Engineer: The target is UPF0738 protein BCE_1319 from Bacillus cereus: MQNKIQVKSVEKRENALIFCAENSEIEVKELSARNHVLVDSDNLSFLYILENESSFIYVSIPHTCWEAMHEAMNNDVVMFVRVNDIEMELEGLKEEVEYLVENIEGNANYGEELVTAVEKVFL

The starting design is an antibody Fv: VH: QITLKESGPTLVKPTQTLTLTCTVSGFSLTFKHVHWIRQPPGKALEWLGVIEENGDTYYNAAFMSRLTITKDNSKNQVVLTMNNMDPVDTATYYCARTQGYGFTLDYWGQGTLVTVSS VL: DIQMTQSPSSLSASVGDRVTITCKASQDILKFVAWYQQKPGKAPKLLIYDASPRYTGVPDRFSGSGYGTDFTFTISSLQPEDIATYFCQQAVHMPLTFGQGTKLEIK

Predicted structure:
Amino acid sequence: MQNKIQVKSVEKRENALIFCAENSEIEVKELSARNHVLVDSDNLSFLYILENESSFIYVSIPHTCWEAMHEAMNNDVVMFVRVNDIEMELEGLKEEVEYLVENIEGNANYGEELVTAVEKVFL
Amino acid sequence: QITLKESGPTLVKPTQTLTLTCTVSGFSLTFKHVHWIRQPPGKALEWLGVIEENGDTYYNAAFMSRLTITKDNSKNQVVLTMNNMDPVDTATYYCARTQGYGFTLDYWGQGTLVTVSS
Amino acid sequence: DIQMTQSPSSLSASVGDRVTITCKASQDILKFVAWYQQKPGKAPKLLIYDASPRYTGVPDRFSGSGYGTDFTFTISSLQPEDIATYFCQQAVHMPLTFGQGTKLEIK
């Protein structure tokens, strides 16, 4: 099933961070943000939830992008995803990640690998 | 030790307002979302709503005209108010907290049975 | 709303049996399903989250699998203390929705 938008790299601009995603068959123009983030511990990724009229779409932000994301959060830089040459703001991403980091820190229920990766970057 | 406990009246007459209090211990309401869920006798669990760590609320559309969820972080209390009770609202009411991401609920209160009887 | 269809509604098995319960989501929820145990008169307890990881303190005999819309919960060797009702839940979208439950009894 193709409900996932996979981020592969980041692009830094003066006042924005762009998560550059693989091209997708998903119709991006119909998507709206849900301002919720899930943890994918198997892939060491945060999943930002988008929605269209019929389904949920998951933007996967892997741990390899987290240092750039943390820097953007600390400098109040606006964050976007780009897929199929369309950019969409990931509203609320900073606040959701801050919430997740607070809940993941030192918490064995998330698994040692995820906890270590989060603590290394965000703490 | 993490606990949640529901308290309030166990018998309510039709049309009256139900008020239930969830008292939490072992964690801060500033770090966790708290949900209300009910289970009518012999039936599936029904989600009622959530109050998030920041105080934002979201309600099941089926109940939103009758529901209010509030909290007092300093008292460790989350309060459910449900207006215009009907016999079909007879259920065990639970509060539960999020595990820390998504909507998985790792700790639940023991539940309180509320009977709505004409 | 995401519908969670659970089967069977009830199940009778002997101590030591392998027990399997299934849950189907009405749309793709990736791995984000949870499984709960609820003993009579008690609160639900989280057993499995994200389809397969066990919550802290959950015995190895409990397992889960699945991705997308079809999910399976298994007790590899049923114990007397496993008498309970078991529920699946989609953990991705509000309103939260639950399977109707499977009541497990010992023969």
């Amino acid at each position: 099933m193709q409900n996932k938008i996979q981020v592969k790299s980041v692009e830094k601009r003066e006042n924005a961070l762009i998560f550059c995603a693989e091209n997708s068959e998903i119709e991006v123009k119909e998507l709206s943000a849900r301002n919720h983030v899930l943890v994918d511990s198997d892939n060491l990724s945060f999943l930002y939830i988008l929605e269209n009229e019929s389904s949920f779409i998951y933007v996967s932000i892997p741990h390899t992008c987290w240092e750039a994301m943390h820097e953007a959060m600390n400098n109040d830089v606006v964050m976007f995803v780009r897929v199929n040459d369309i950019e969409m703001e990931l509203e609320g991403l900073k606040e959701e990640v801050e919430y997740l980091v607070e809940n993941i820190e030192g918490n064995a229920n998330y698994g040692e690998e995820l906890v270590t990766a989060v603590e290394k970057v965000f703490l | 030790q993490i606990t949640l406990k529901e308290s309030g009246p166990t018998l309510v007459k039709p049309t009256q307002t139900l008020t239930l209090t969830c008292t939490v211990s072992g964690f801060s309401l500033t770090f966790k979302h708290v949900h209300w869920i009910r289970q009518p006798p012999g039936k599936a669990l029904e989600w009622l709503g959530v109050i998030e760590e920041n105080g934002d609320t979201y309600y099941n559309a089926a109940f939103m005209s009758r529901l209010t969820i509030t909290k007092d972080n300093s008292k460790n209390q989350v309060v459910l108010t449900m207006n215009n009770m009907d016999p079909v609202d007879t259920a065990t009411y639970y509060c539960a907290r999020t595990q820390g991401y998504g909507f998985t609920l790792d700790y639940w209160g023991q539940g309180t049975l509320v009977t709505v009887s004409s | 709303d995401i519908q969670m269809t659970q089967s069977p509604s009830s199940l009778s098995a002997s101590v030591g049996d392998r027990v399997t319960i299934t849950c189907k989501a009405s749309q793709d929820i990736l791995k984000f399903v949870a499984w709960y145990q609820q003993k009579p008169g008690k609160a639900p307890k989280l057993l499995i989250y994200d389809a397969s990881p066990r919550y802290t303190g959950v015995p190895d005999r409990f397992s889960g699998s699945g991705y997308g819309t079809d999910f399976t919960f298994t007790i590899s060797s049923l114990q007397p203390e496993d008498i309970a009702t078991y529920f699946c839940q989609q953990a991705v979208h509000m309103p939260l929705t639950f399977g109707q439950g499977t009541k497990l009894e010992i023969k």

How does it sit?

Analyst: Numbering runs sequentially along each chain; binder residues carry VH or VL, and all others are the target's. VH meets the helical region around Tyr99, Asn103 and Tyr110. VL covers strand residues Leu38, Leu47, Phe56 and Tyr58, reaches Asn109, and forms salt bridges from VL Lys31 to Asp40 and Asp42. All structures and binding outcomes here are computed, not measured.

Engineer: Would VH His33Asn with VH Tyr101Ile disrupt binding?

Analyst: Yes, predicted binding weakens. At the start, VH His33 in CDR-H1 rests against Tyr99, and VH Tyr101 in CDR-H3 against Val39, Leu100 and Tyr110. This candidate has no reliably modelled pose, so its contacts cannot explain the drop. The starting design stays.

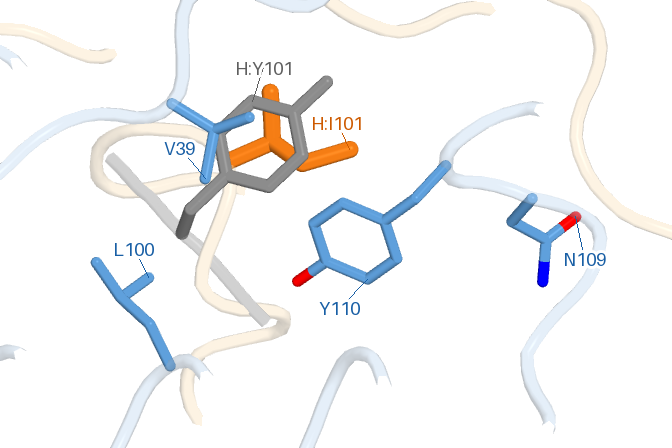
VH Tyr101Ile, with the old side chain gray, the new one orange, and target Val39, Leu100, Asn109 and Tyr110 blue. Dashes in these pictures mark polar contacts in a single prediction; some don't hold up in repeat predictions, and the text doesn't count them.

Engineer: Would you expect VH Glu53Tyr with VL Pro53Lys to help the binder engage?

Analyst: Yes, it is predicted to help greatly, and both replacements carry forward. In CDR-H2, VH Tyr53 lies against Tyr99 as the glutamate did, but offers a broad ring. In CDR-L2, VL Lys53 makes a salt bridge to Asp42, where proline had no steady contact. VH Glu52 and VH Tyr58 also pick up His36. Ring packing and charge pairing may both contribute.

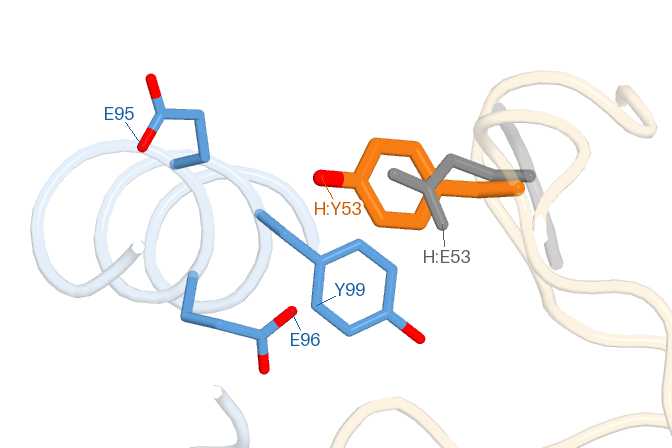
VH Glu53Tyr beside target Glu95, Glu96 and Tyr99.

Engineer: Tell me whether VH Tyr53Phe with VL Met94Arg affects binding.

Analyst: It seems to: modelled binding weakens, so neither is kept. The phenylalanine still meets Tyr99, and the arginine in CDR-L3 only grazes Arg34, as methionine did. However, VH Glu52 and VH Tyr58 lose His36. Either the missing hydroxyl or a positive charge near Arg34 could be responsible.

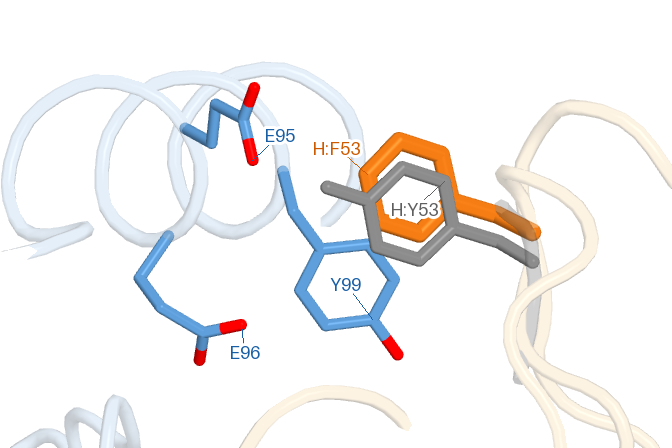
VH Tyr53Phe beside target Glu95, Glu96 and Tyr99.

Engineer: Describe how the VH Gln99His candidate binds compared with the best design so far.

Analyst: It is predicted to bind more weakly, so glutamine stays. That CDR-H3 residue only brushes Asn103, Asn109 and Tyr110, whereas histidine makes a backbone hydrogen bond to Tyr110. These contacts do not explain the decline.

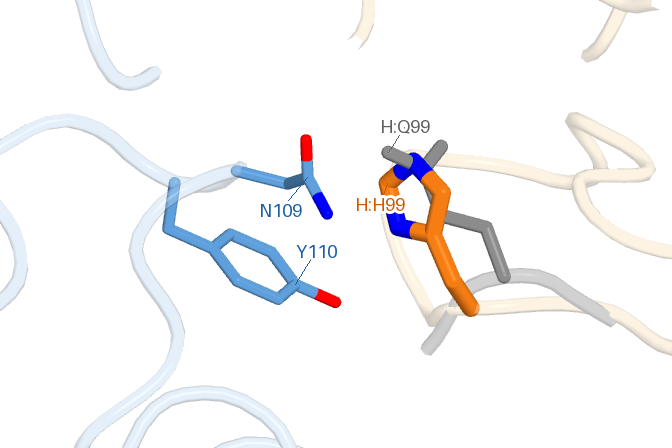
VH Gln99His near target Asn109 and Tyr110.

Engineer: Assume VH Gln99Asp is introduced. Is binding predicted to drop?

Analyst: No, it's predicted to rise, and aspartate is kept. It makes the same backbone bond to Tyr110 as histidine, but also hydrogen-bonds to Asn107, which suggests that a short carboxylate suits this loop amide. Elsewhere, VH Tyr53 gains a hydrogen bond to Glu96, while VL Phe32 loses contact with Val39.

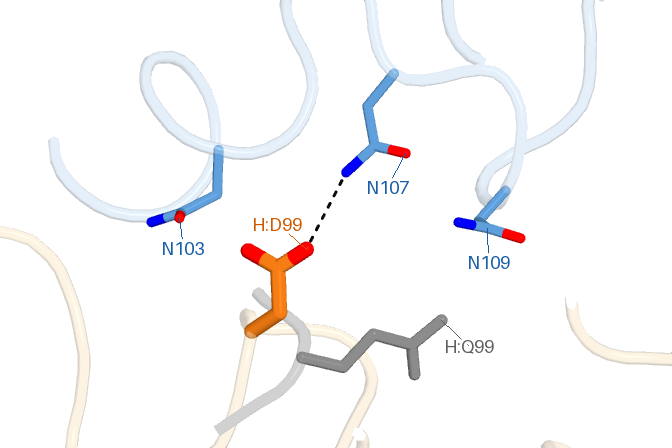
VH Gln99Asp near target Asn103, Asn107 and Asn109.

Engineer: Indicate whether VH Lys32Tyr with VH His33Asn raises, lowers or preserves binding.

Analyst: It lowers predicted binding sharply, and both are set aside. In CDR-H1, the lysine's hydrogen bond to Asn103 and the histidine's packing against Tyr99 give way to glancing contacts. Neighbouring hydrogen bonds to Asn103, His36 and Glu96 also vanish. The original pair probably helps seat VH on the helix.

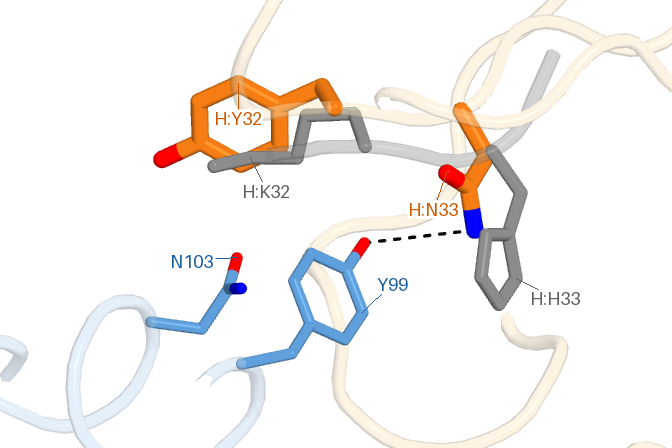
VH Lys32Tyr and VH His33Asn beside target Tyr99 and Asn103.

Engineer: Would VH Tyr53Leu with VL Lys53Asn disrupt binding?

Analyst: Yes, severely in the prediction, so neither stays. Leucine retains Tyr99 but gives up the tyrosine's contact with Glu95 and hydrogen bond to Glu96. Asparagine, short and neutral, loses the lysine's hydrogen bond to Ser41 and salt bridge to Asp42. Contacts with His36 fall away too. Both replacements plausibly cost something.

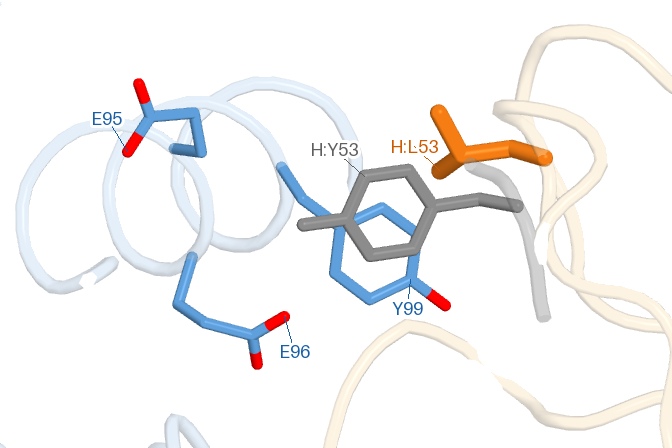
VH Tyr53Leu beside target Glu95, Glu96 and Tyr99.

Engineer: Would you expect VH Phe31Lys with VH Tyr101Leu to help?

Analyst: Yes, computed binding improves, making this the best design so far. In CDR-H1, lysine keeps the phenylalanine's packing against Glu102 and backbone bond to Asn103, and adds a salt bridge to Glu102. Leucine preserves the packing and backbone bond at Tyr110 while also reaching Asn109. Either could drive the gain, which comes despite VH Glu52 now lying near the like-charged Glu96.

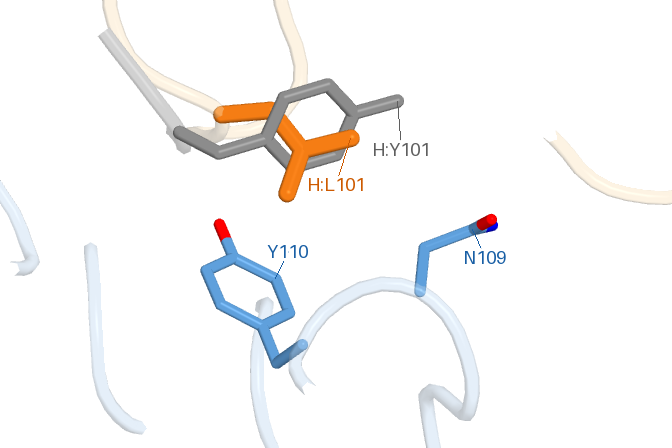
VH Tyr101Leu near target Asn109 and Tyr110.

Engineer: Tell me whether VH Phe103Asn affects binding.

Analyst: It seems to: predicted binding weakens, and phenylalanine stays. Its ring in CDR-H3 leans on His36, while asparagine finds no lasting partner. The bonds from VH Lys31 to Asn103 and VH Tyr53 to Glu96 also go, so the ring may support the surrounding loops.

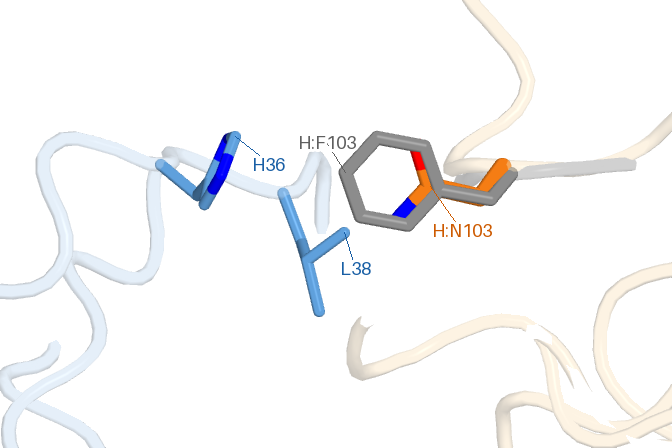
VH Phe103Asn near target His36 and Leu38.

Engineer: Describe how VH Gly100Trp with VL Arg54Gln compares with the best design so far.

Analyst: It binds far more weakly in the model and is dropped. The CDR-H3 glycine makes backbone bonds to Tyr99 and Tyr110. Tryptophan touches Asn103, Asn107, Asn109 and Tyr110, but loses the Tyr99 bond, and CDR-H1 loses contacts with Asn103. In CDR-L2, glutamine gives up only a faint touch on Asn109. Bulk may shift the binder despite new CDR-L1 contacts, though neither replacement is isolated.

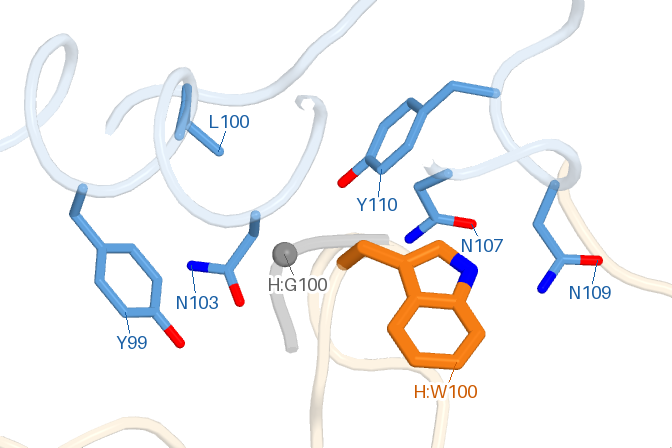
VH Gly100Trp among target Tyr99, Asn103, Asn107, Asn109 and Tyr110.

Engineer: Assume VH Gly100Leu and VL Phe32Trp are introduced. Is binding predicted to drop?

Analyst: Yes, it's predicted to drop steeply, so neither is kept. Leucine loses the glycine's backbone bonds and hardly reaches Tyr110, while other VH contacts with Asn103 and His36 disappear. In CDR-L1, tryptophan adds Val39 and Asp40 to the phenylalanine's Leu38 and Leu47. This again suggests little room at VH position 100, although the tryptophan may share the blame.

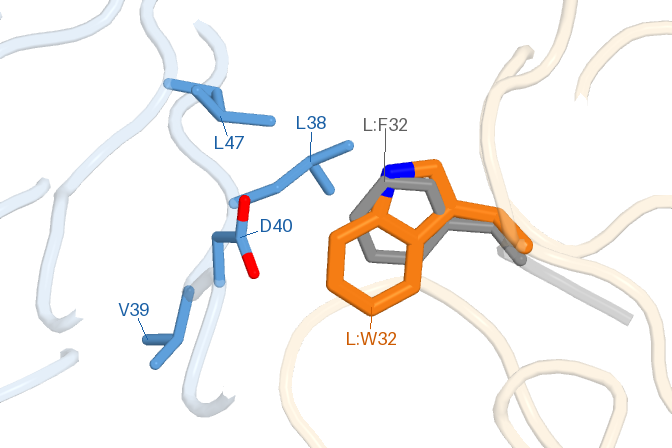
VL Phe32Trp beside target Leu38, Val39, Asp40 and Leu47.

Engineer: Indicate whether VL Phe32Trp with VL Thr56Tyr raises, lowers or preserves binding.

Analyst: It lowers computed binding, and both are left out. Tryptophan keeps Leu38 and Leu47 and adds Val39. In CDR-L2, tyrosine retains the backbone bond to Asn109 but loses the threonine's side-chain hydrogen bond there. That loss may outweigh the added packing, or the larger ring may itself fit poorly.

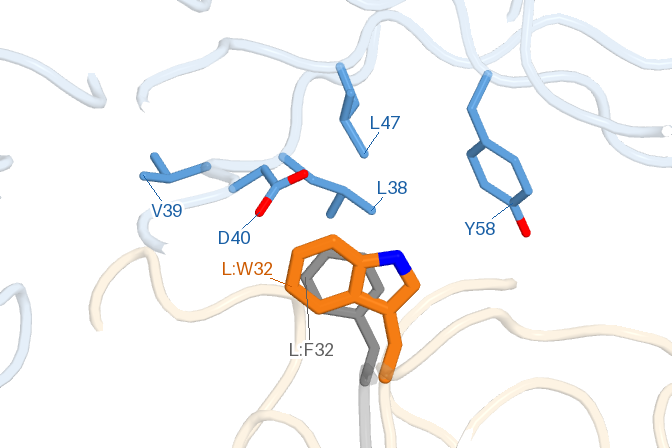
VL Phe32Trp among target Leu38, Val39, Asp40, Leu47 and Tyr58.

Engineer: Would VH Lys31Ser with VL His93Ile disrupt binding?

Analyst: No, predicted binding looks undisturbed, and the best design so far stands. Serine keeps the backbone bond to Asn103 but loses Glu102. In CDR-L3, isoleucine holds Ile49 and Phe56, trading the histidine's packing and hydrogen bond at Tyr58 for contact with Arg34. New backbone bonds from VL Asp28 to Tyr58 and VL Met94 to Arg34 may offset losses here and elsewhere.

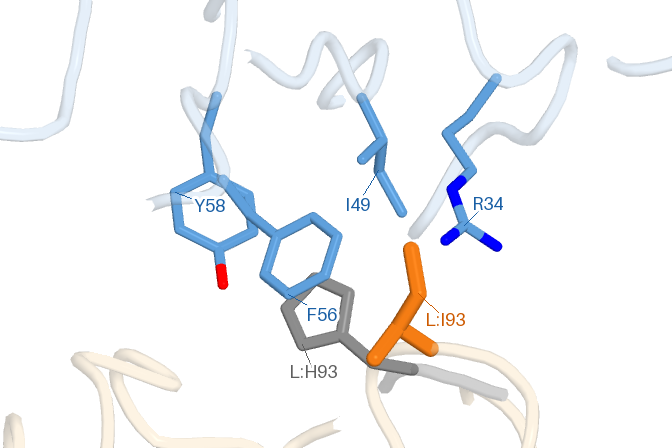
VL His93Ile among target Arg34, Ile49, Phe56 and Tyr58.

Engineer: Would you expect VL Met94Tyr to help?

Analyst: No, modelled engagement seems unaffected, so methionine remains. Both side chains rest against His36, and the ring adds no new partner. VH Lys32 loses its packing against Asn103 at no evident cost.

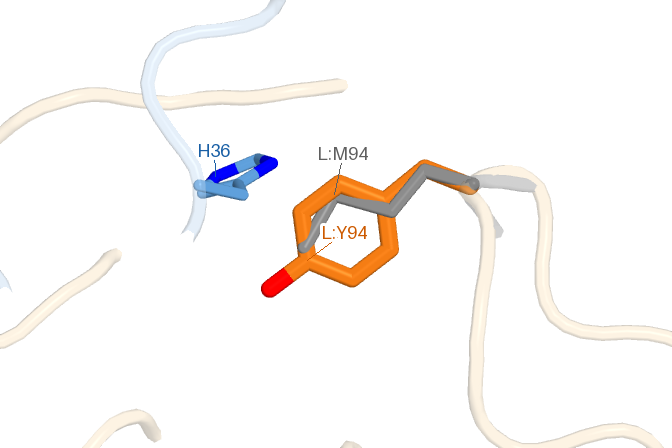
VL Met94Tyr beside target His36.

Engineer: Tell me whether VL Phe32Ile with VL Lys53Glu affects binding.

Analyst: It seems to: predicted binding weakens, and neither is adopted. Isoleucine loses Leu47 and only skims Leu38. Glutamate replaces the lysine's bonds to Ser41 and Asp42 with a negative charge near Asp42, and VL Lys31 loses Asp40. Poorer packing and repulsion are both plausible causes.

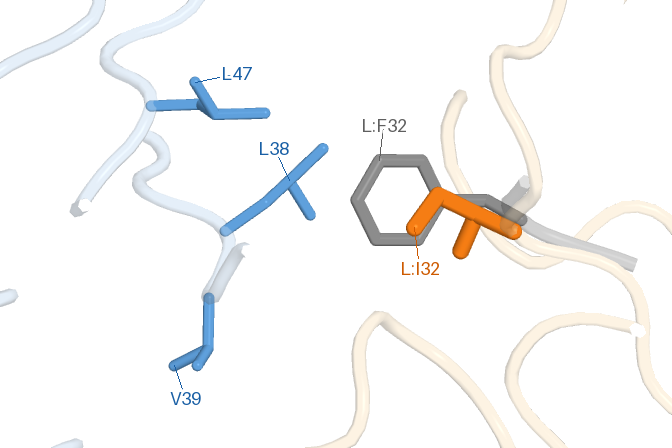
VL Phe32Ile beside target Leu38, Val39 and Leu47.

Engineer: Which design is best overall?

Analyst: The one carrying VH Phe31Lys, VH Glu53Tyr, VH Gln99Asp, VH Tyr101Leu and VL Pro53Lys. It is predicted to bind far better than the start, with a confidently modelled interface: VH: QITLKESGPTLVKPTQTLTLTCTVSGFSLTKKHVHWIRQPPGKALEWLGVIEYNGDTYYNAAFMSRLTITKDNSKNQVVLTMNNMDPVDTATYYCARTDGLGFTLDYWGQGTLVTVSS VL: DIQMTQSPSSLSASVGDRVTITCKASQDILKFVAWYQQKPGKAPKLLIYDASKRYTGVPDRFSGSGYGTDFTFTISSLQPEDIATYFCQQAVHMPLTFGQGTKLEIK

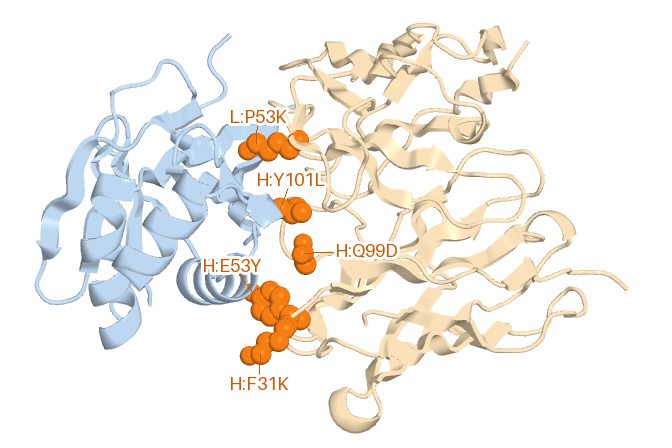
The final complex, with the target pale blue, the binder pale orange and side chains that differ from the start as orange spheres.

Engineer: What does this target want from a binder?

Analyst: Along the helices and nearby loop, the predictions favor VH Lys32 bonding to Asn103, VH His33 and VH Tyr53 against Tyr99, and a short acceptor, VH Asp99, for Asn107. Beside Tyr110 they favor tiny VH Gly100 and hydrophobic VH Leu101. On the strands, they favor phenyl rings at VH position 103 for His36 and VL position 32 for Leu38 and Leu47. Positive VL Lys53 suits Asp42, and the small hydroxyl side chain of VL Thr56 suits Asn109.

VH position 31 and VL position 93 look more tolerant, and VL position 94 accepts methionine or tyrosine. The predictions disfavor bulk at VH position 100, histidine at VH position 99, asparagine at VH position 103 and negative charge facing Asp42. Preferences drawn from paired replacements are less certain than those from single ones.